Biochemist: The target is an HTH marR-type domain-containing protein from Mycobacteriales, or possibly one domain of it: MSEDHEPWQSPVHRDLVAELLRMSRRKGLLPPSVGLEKSAFAILWVLSDGRPRTLRQLTEELELEQSTVNRQVNAAIKHGYLERFEVEDSLSKLIRPTDAGREAFRRDGLLRAERLEQVFADLAPGSPEALLHELRAFNDAYERTQDRHGAGQRDSKSDQRFKRGMV

The starting nanobody is: QVKLEESGGGLVQAGGSLRLSCAASGSVSRIYFMGWFRQAPGKEREFVADIFSNVDWPYYADSVKGRFTIYRDNYKNTVYLQMNSLKPEDTAVYYCNAIVVRGSQHYWGQGTQVTVSS

Co-folded model of the target and the binder:
């Protein structure tokens, strides 16, 4: 059999998709019985910039269905990681981390970083930097081609971060 | 290896203010947390405040919350502790602490004396 004679696509493209799927199927760097659930970690990561969010804002940033994010927020509140609070003159409540949420995020982050170091120690020297470089280049290219596609419409709000003079 | 140098301690009257600085050098890219502990004479070393190296998310001991502010300048690899409304109970040697990724390894500075007089 000749793997060089794929009749319909490049082996690199198929292998890349397969690797991306391998990564996406993992529940995270940590075993499910250790650390934060993936959803709690993702919400706390968004909130780690110190800015509370409405449910709608979290939904937009996480790119999930609002009913899904609402269930995730409610679960995290039940675990004591998040709280809702009211702001005068706002129809919507804001969501922020609790002290327990910050501590959980801190502990999980150290465990995740340690796991990453174990993985990287199994690779050739310089591999973490090379991987970061290529992933960043890929994401930048993806966003450039996505922005070109959206240029004919009032684009997604995420593109406003690239405007000069914002804040 | 991470090396930590504290500065900014001294003598101050109750109600006064001081700013402590801790400059990190060496393998600074591996630092995950920086923070402050303090030790009063005859007491155990206690946590004061810390902050992530990669996000702006400080945390404070209850005894200092509202009076102390921790912040960082990653450009200078330096963490600051702004201490306001100081009380005689804040008198202690203040130690800078850094936690690096591998094994949650701690590094400590030499300490800087803070003395708050009535």
């Amino acid at each position: 059999m000749s793997e060089d004679h794929e009749p319909w696509q490049s082996p690199v493209h198929r292998d890349l998709v397969a690797e991306l799927l391998r990564m996406s199927r993992r529940k995270g760097l940590l075993p499910p019985s250790v650390g934060l659930e993936k959803s709690a970690f993702a919400i706390l990561w968004v909130l780690s910039d110190g800015r509370p969010r409405t449910l709608r804002q979290l939904t937009e940033e996480l790119e999930l269905e609002q009913s899904t994010v609402n269930r995730q927020v409610n679960a995290a509140i039940k675990h004591g990681y998040l709280e809702r609070f009211e702001v005068e003159d706002s129809l919507s409540k804001l969501i922020r981390p609790t002290d327990a949420g910050r501590e959980a995020f801190r502990r999980d982050g150290l465990l995740r970083a340690e796991r990453l170091e174990q993985v990287f120690a199994d690779l050739a020297p310089g591999s973490p930097e090379a991987l970061l470089h290529e992933l960043r280049a890929f994401n930048d290219a993806y966003e450039r081609t996505q922005d070109r596609h959206g240029a004919g419409q009032r684009d997604s709000k995420s593109d406003q971060r690239f405007k000069r003079g914002m804040v | 290896q991470v090396k930590l140098e504290e500065s900014g301690g001294g003598l101050v009257q109750a109600g006064g203010s001081l700013r402590l600085s801790c400059a990190a050098s060496g393998s600074v890219s591996r630092i995950y947390f920086m923070g402050w502990f303090r030790q009063a004479p005859g007491k155990e070393r206690e946590f004061v405040a810390d902050i992530f190296s990669n996000v702006d998310w400080p945390y404070y001991a209850d005894s200092v919350k509202g009076r102390f502010t921790i912040y960082r300048d990653n450009y200078k690899n330096t963490v600051y502790l702004q201490m306001n409304s100081l009380k005689p109970e804040d008198t202690a040697v203040y130690y800078c602490n850094a936690i690096v990724v591998r094994g949650s390894q701690h590094y400590w500075g030499q300490g800087t004396q803070v003395t708050v007089s009535s």

Structural biologist: All the structures and outcomes here are computed predictions, and none has been checked by experiment.

Biochemist: Numbering each chain sequentially, what happens with Asn54Ile/Tyr59Gly in the binder's CDR2?

Structural biologist: The modelled interface improves greatly, and this candidate becomes the reference. The starting design has no reliable placement on the target. Now Ile54 rests against the target's Trp45, a natural partner for a hydrophobic side chain, while Gly59 only grazes its Arg102. The substitutions come together, so neither can take the credit alone.

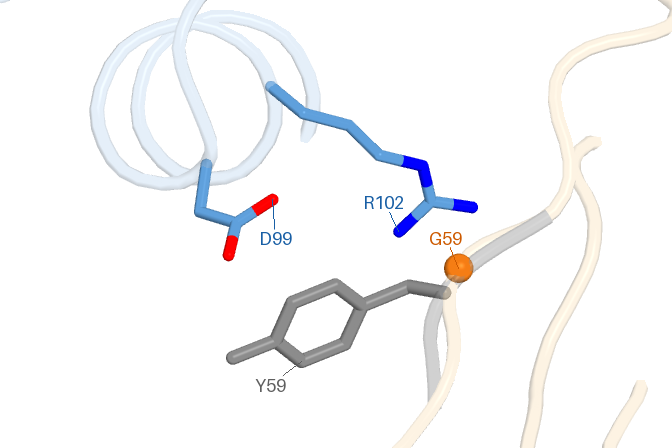
Tyr59Gly near the target's Asp99 and Arg102, with the old side chain in gray, the new residue in orange and target residues in blue. These views use one predicted model apiece and draw its polar contacts as dashes; only those that persist from model to model count as bonds in the text.

Biochemist: What about Gly59Tyr/Arg102Pro, restoring that tyrosine and changing the binder's own Arg102, in CDR3?

Structural biologist: Predicted affinity is lower, so the reference stays. Tyr59 lies against the target's Arg102, Glu103 and Arg106, hydrogen bonding to Glu103, and Pro102 meets the target's Glu117 more closely than arginine does. However, binder Asp50 loses its salt bridge and backbone hydrogen bond to target Arg102, and binder Phe52 leaves that arginine while gaining target Gly109. Those losses may outweigh the gains, though either substitution could be responsible.

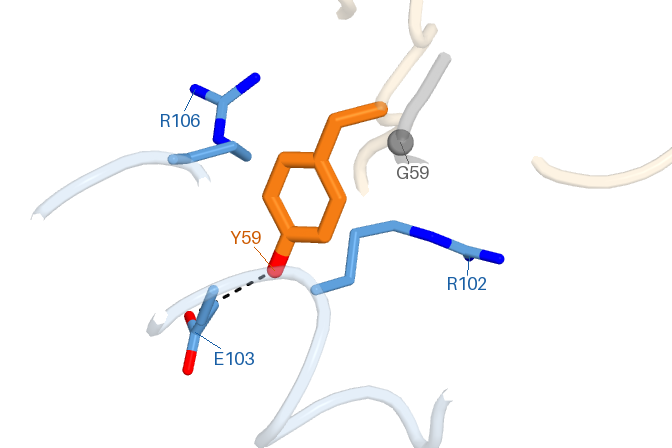
Gly59Tyr with the target's Arg102, Glu103 and Arg106.

Biochemist: How does Phe52Tyr in CDR2 fare?

Structural biologist: It is predicted to bind worse and is dropped. Phe52 sits against the target's helical residues Arg102, Phe105 and Arg106, whereas tyrosine keeps only Phe105. Binder Ile54 also comes away from target Trp45. The added hydroxyl may be hard to accommodate, shifting the loop.

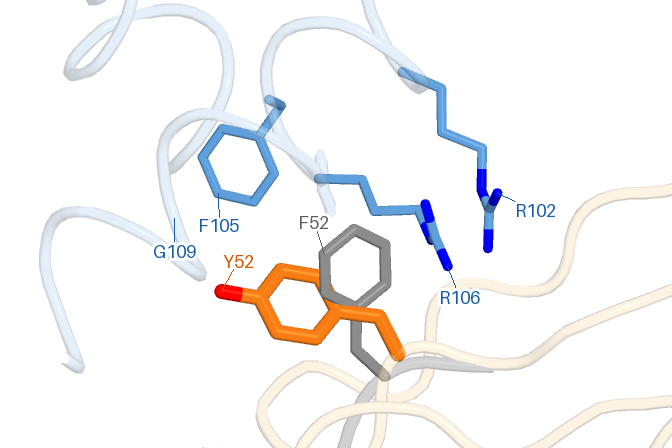
Phe52Tyr with the target's Arg102, Phe105, Arg106 and Gly109.

Biochemist: And Trp57Phe, further along CDR2?

Structural biologist: That is predicted to be very damaging, so tryptophan stays. Both rings touch the target's Ser48, Pro97, Arg102 and Phe105, and both residues hydrogen bond through their backbone to that arginine. The candidate even adds a backbone hydrogen bond to Ser48 and a salt bridge from binder Arg102 to target Glu117. The contacts don't explain the result; perhaps the larger indole fills the space more completely.

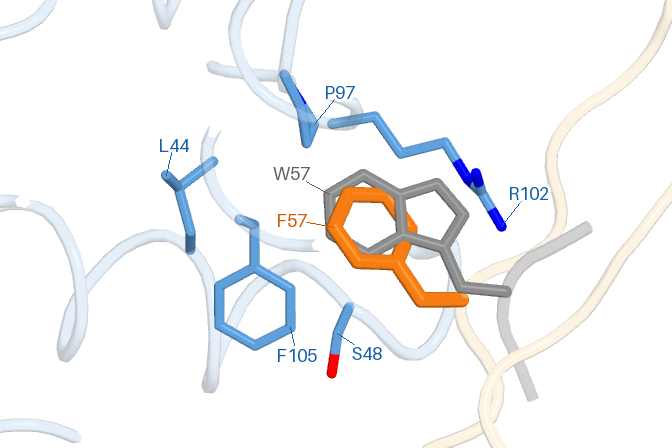
Trp57Phe with the target's Leu44, Ser48, Pro97, Arg102 and Phe105.

Biochemist: What does Gly103Asp do in CDR3?

Structural biologist: Predicted affinity is about the same, and the reference keeps glycine. Either residue merely brushes the target's Glu114. Binder Tyr32 gains a hydrogen bond to the backbone of target Leu110, while binder Asp50 loses a salt bridge with target Arg106, changes that may offset each other.

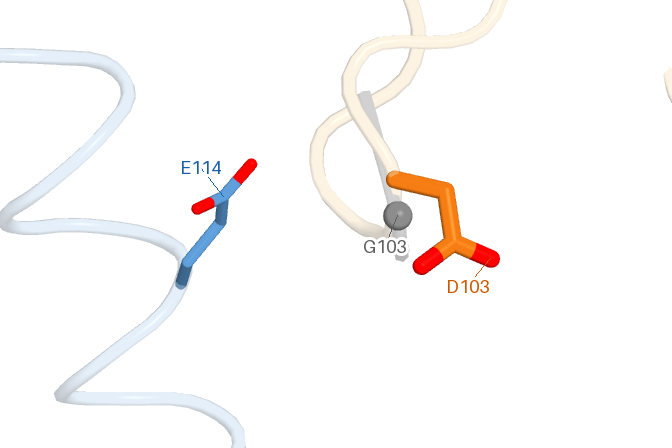
Gly103Asp beside the target's Glu114.

Biochemist: Back in CDR2, what comes of Phe52Ile?

Structural biologist: It is predicted to boost binding, and it becomes the reference. Isoleucine retains phenylalanine's contacts with the target's Arg102, Phe105 and Arg106. Binder Val55 now reaches that Phe105, and binder Tyr32 trades target Ala113 for Arg106, packing against it and hydrogen bonding to its backbone. Binder Asp50 gives up its salt bridge with Arg106. A more compact hydrophobic side chain probably lets its neighbours settle closer to the helix.

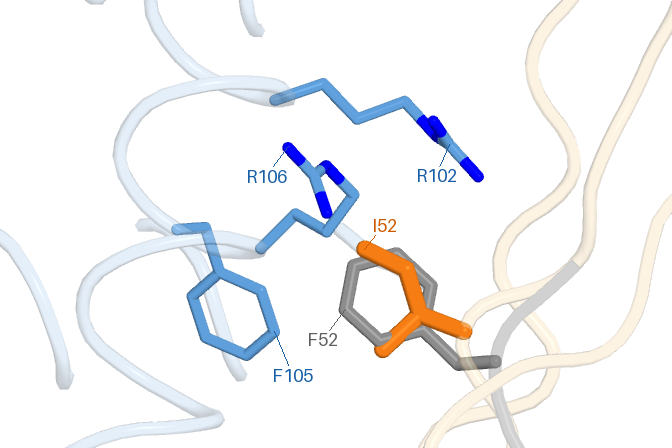
Phe52Ile with the target's Arg102, Phe105 and Arg106.

Biochemist: How about Val55Glu in the same loop?

Structural biologist: The modelled interface deteriorates sharply, so valine remains. Val55 nestles among the target's Trp45, Ser48 and Phe105. Glutamate still touches Trp45 and Ser48, and hydrogen bonds to the tryptophan, but loses Phe105. That bond is unlikely to repay the cost of stripping water from a charge in such aromatic surroundings.

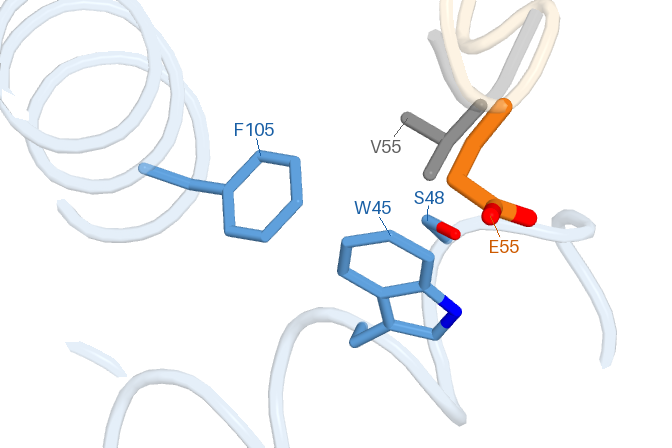
Val55Glu with the target's Trp45, Ser48 and Phe105.

Biochemist: What is the effect of Ile52Thr in the binder?

Structural biologist: Predicted affinity is far lower, and isoleucine is kept. Threonine loses the target's Phe105 and Arg106 and scarcely reaches its Arg102. Binder Tyr32 also lets go of that Arg106, and the return of the salt bridge from binder Asp50 doesn't compensate. Threonine is branched like isoleucine but smaller and polar, so this site seems to need enough nonpolar surface to cover the phenyl ring and the arginines' hydrocarbon stems.

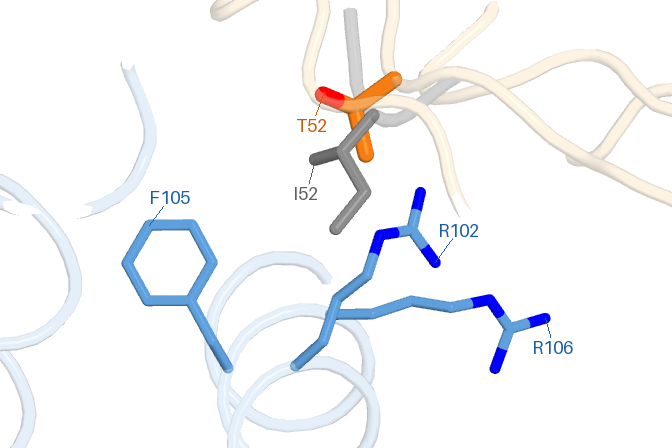
Ile52Thr with the target's Arg102, Phe105 and Arg106.

Biochemist: And Val55Tyr in the binder?

Structural biologist: This candidate is predicted to bind much worse and is set aside. Tyrosine keeps valine's contacts with the target's Trp45 and Phe105 but loses Ser48, and binder Ile54 comes off Trp45. The ring may be too bulky. Taken with the glutamate result, this suggests a site suited to something small and nonpolar.

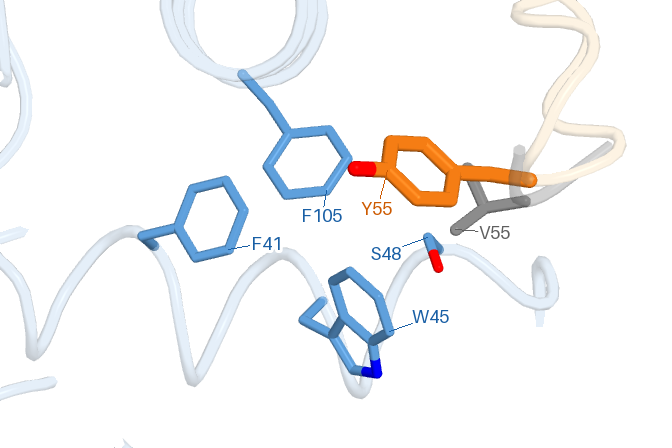
Val55Tyr with the target's Phe41, Trp45, Ser48 and Phe105.

Biochemist: In CDR1, what does Phe33Asp do?

Structural biologist: The substitution is predicted to be advantageous and joins the reference. Phe33 lies against the target's Arg106, while aspartate hardly touches it, so the contacts alone don't account for the gain. A negative charge near that arginine could help at a distance, but no salt bridge appears.

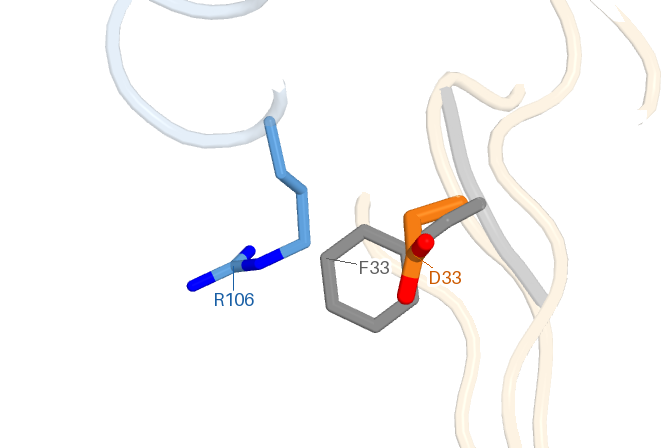
Phe33Asp beside the target's Arg106.

Biochemist: What about Ser104Glu in CDR3?

Structural biologist: It is predicted to be tolerated without a gain, so serine stays. Ser104 hydrogen bonds to the target's Glu114 through both backbone and side chain. Glutamate gives up those bonds and leans on the target's Leu110, while binder Arg30 forms a salt bridge with target Glu117. The serine's bonds therefore look replaceable.

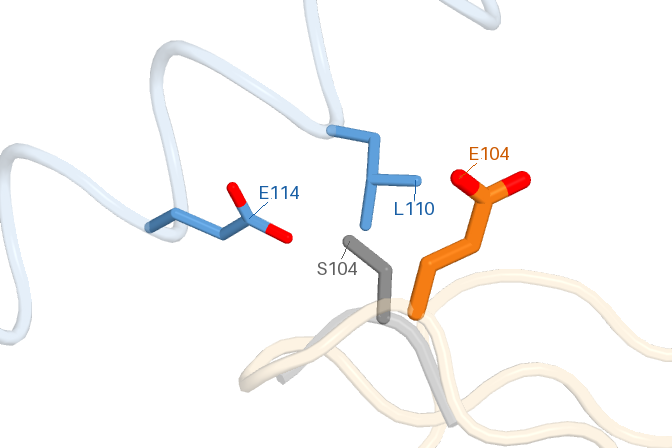
Ser104Glu with the target's Leu110 and Glu114.

Biochemist: How does Val101Ile, also in CDR3, compare?

Structural biologist: Predicted affinity hardly moves, and the reference is unchanged. Both side chains sit against the target's Ala113, Glu114 and Glu117, so the extra carbon finds no new partner. The salt bridge between binder Arg30 and target Glu117 appears again, with no evident benefit.

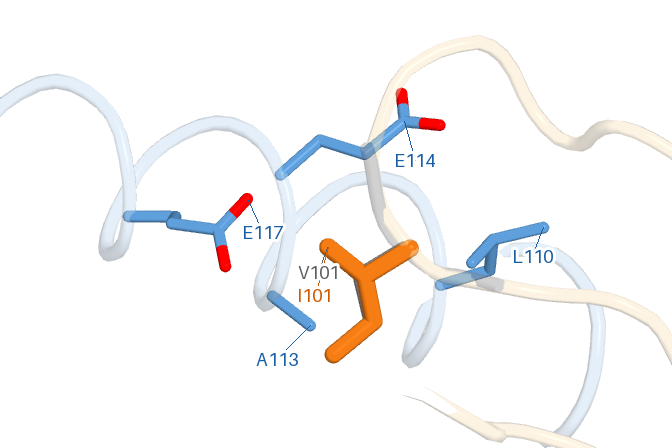
Val101Ile with the target's Leu110, Ala113, Glu114 and Glu117.

Biochemist: What happens with Pro58Leu in CDR2?

Structural biologist: This candidate is predicted to bind about as well, and proline is retained. Pro58 makes a backbone hydrogen bond to the target's Arg102, which leucine only skims. Binder Asp50 loses its backbone hydrogen bond to that arginine too. Apparently neither bond is essential.

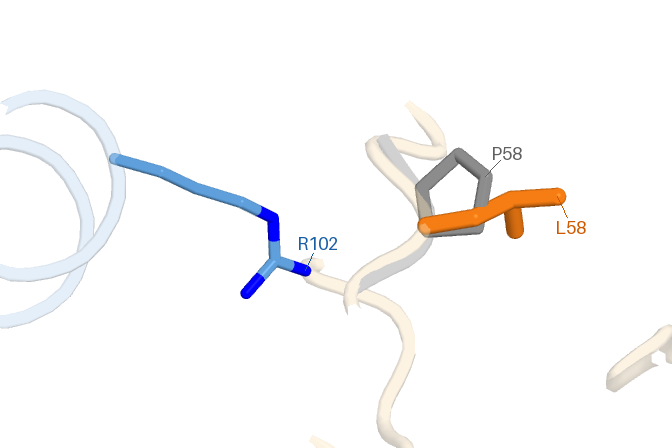
Pro58Leu beside the target's Arg102.

Biochemist: And Ile54Glu in that loop?

Structural biologist: The modelled interface neither improves nor deteriorates appreciably, so isoleucine stays. Glutamate also lies against the target's Trp45, although binder Ile52 loses touch with target Phe105. Position 54 may be exposed enough for glutamate to pack with its hydrocarbon portion and leave its charge in water, which position 55 seemingly cannot allow.

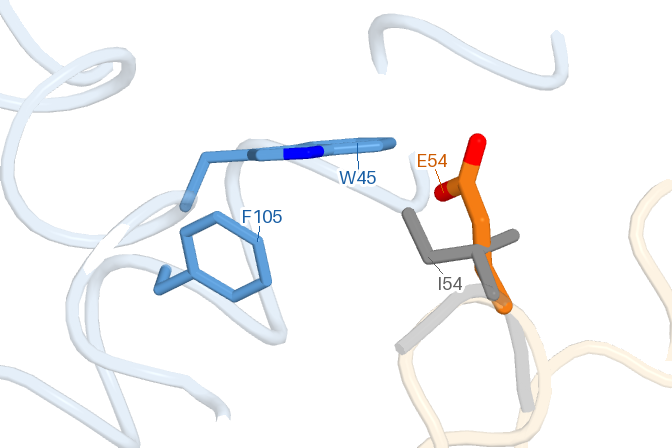
Ile54Glu with the target's Trp45 and Phe105.

Biochemist: What does Val101Ser do in CDR3?

Structural biologist: It is predicted to be neutral and isn't carried forward. Serine keeps the target's Ala113 and swaps valine's packing on Glu114 and Glu117 for a hydrogen bond to Glu117. Binder Tyr32 loses its hydrogen bonds to the backbone of target Arg106 and Leu110. This partly charged patch seems to accept polar and nonpolar partners alike.

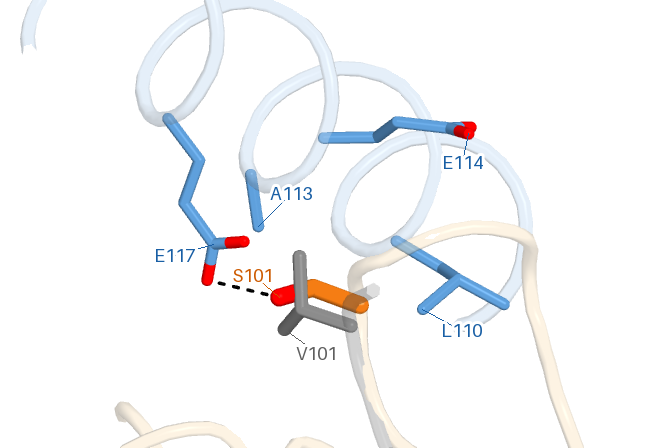
Val101Ser with the target's Leu110, Ala113, Glu114 and Glu117.

Biochemist: Which design comes out best overall?

Structural biologist: The one carrying Phe33Asp/Phe52Ile/Asn54Ile/Tyr59Gly, which has a confidently modelled interface and is predicted to bind far better than the start: QVKLEESGGGLVQAGGSLRLSCAASGSVSRIYDMGWFRQAPGKEREFVADIISIVDWPGYADSVKGRFTIYRDNYKNTVYLQMNSLKPEDTAVYYCNAIVVRGSQHYWGQGTQVTVSS

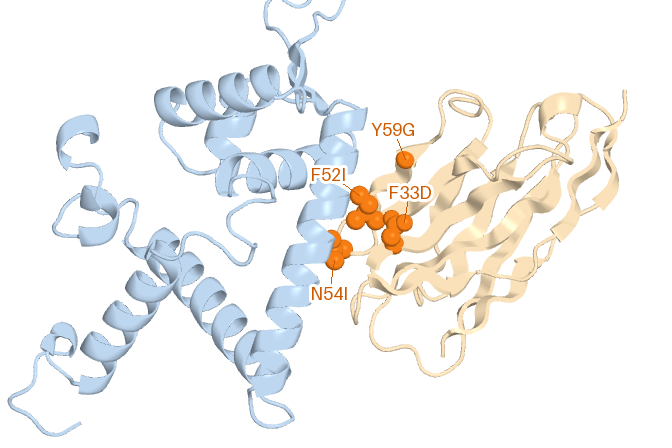
The whole final complex, with the target in pale blue, the binder in pale orange and side chains that differ from the start as orange spheres.

Biochemist: So what does this target want from a binder?

Structural biologist: The predictions favor a closely fitted, hydrophobic CDR2 over the target's Trp45, Ser48, Arg102, Phe105 and Arg106. That means compact, nonpolar isoleucine at binder position 52, small valine at 55, and tryptophan at 57, which also reaches target Leu44 and Pro97. Gly59 belongs to the favored design, though its own contribution is never isolated.

Around that core, the predictions prefer aspartate to phenylalanine at binder position 33, near target Arg106. Binder Asp50 pairs with target Arg102, and framework Lys65 with target Asp99, although binder Asp62 puts a like charge nearby. The binder's Tyr32 lies along target Arg106, Gly109 and Leu110, and its Ile99 also touches that leucine. These supporting binder residues, apart from Asp33, are never varied, so their importance is uncertain.

Binder positions 54, 58, 101, 103 and 104 accept the alternatives tried with little predicted change. What the predictions argue against is disturbing the core: tyrosine or threonine at 52, glutamate or tyrosine at 55, or phenylalanine at 57, even when a new hydrogen bond or salt bridge comes with it.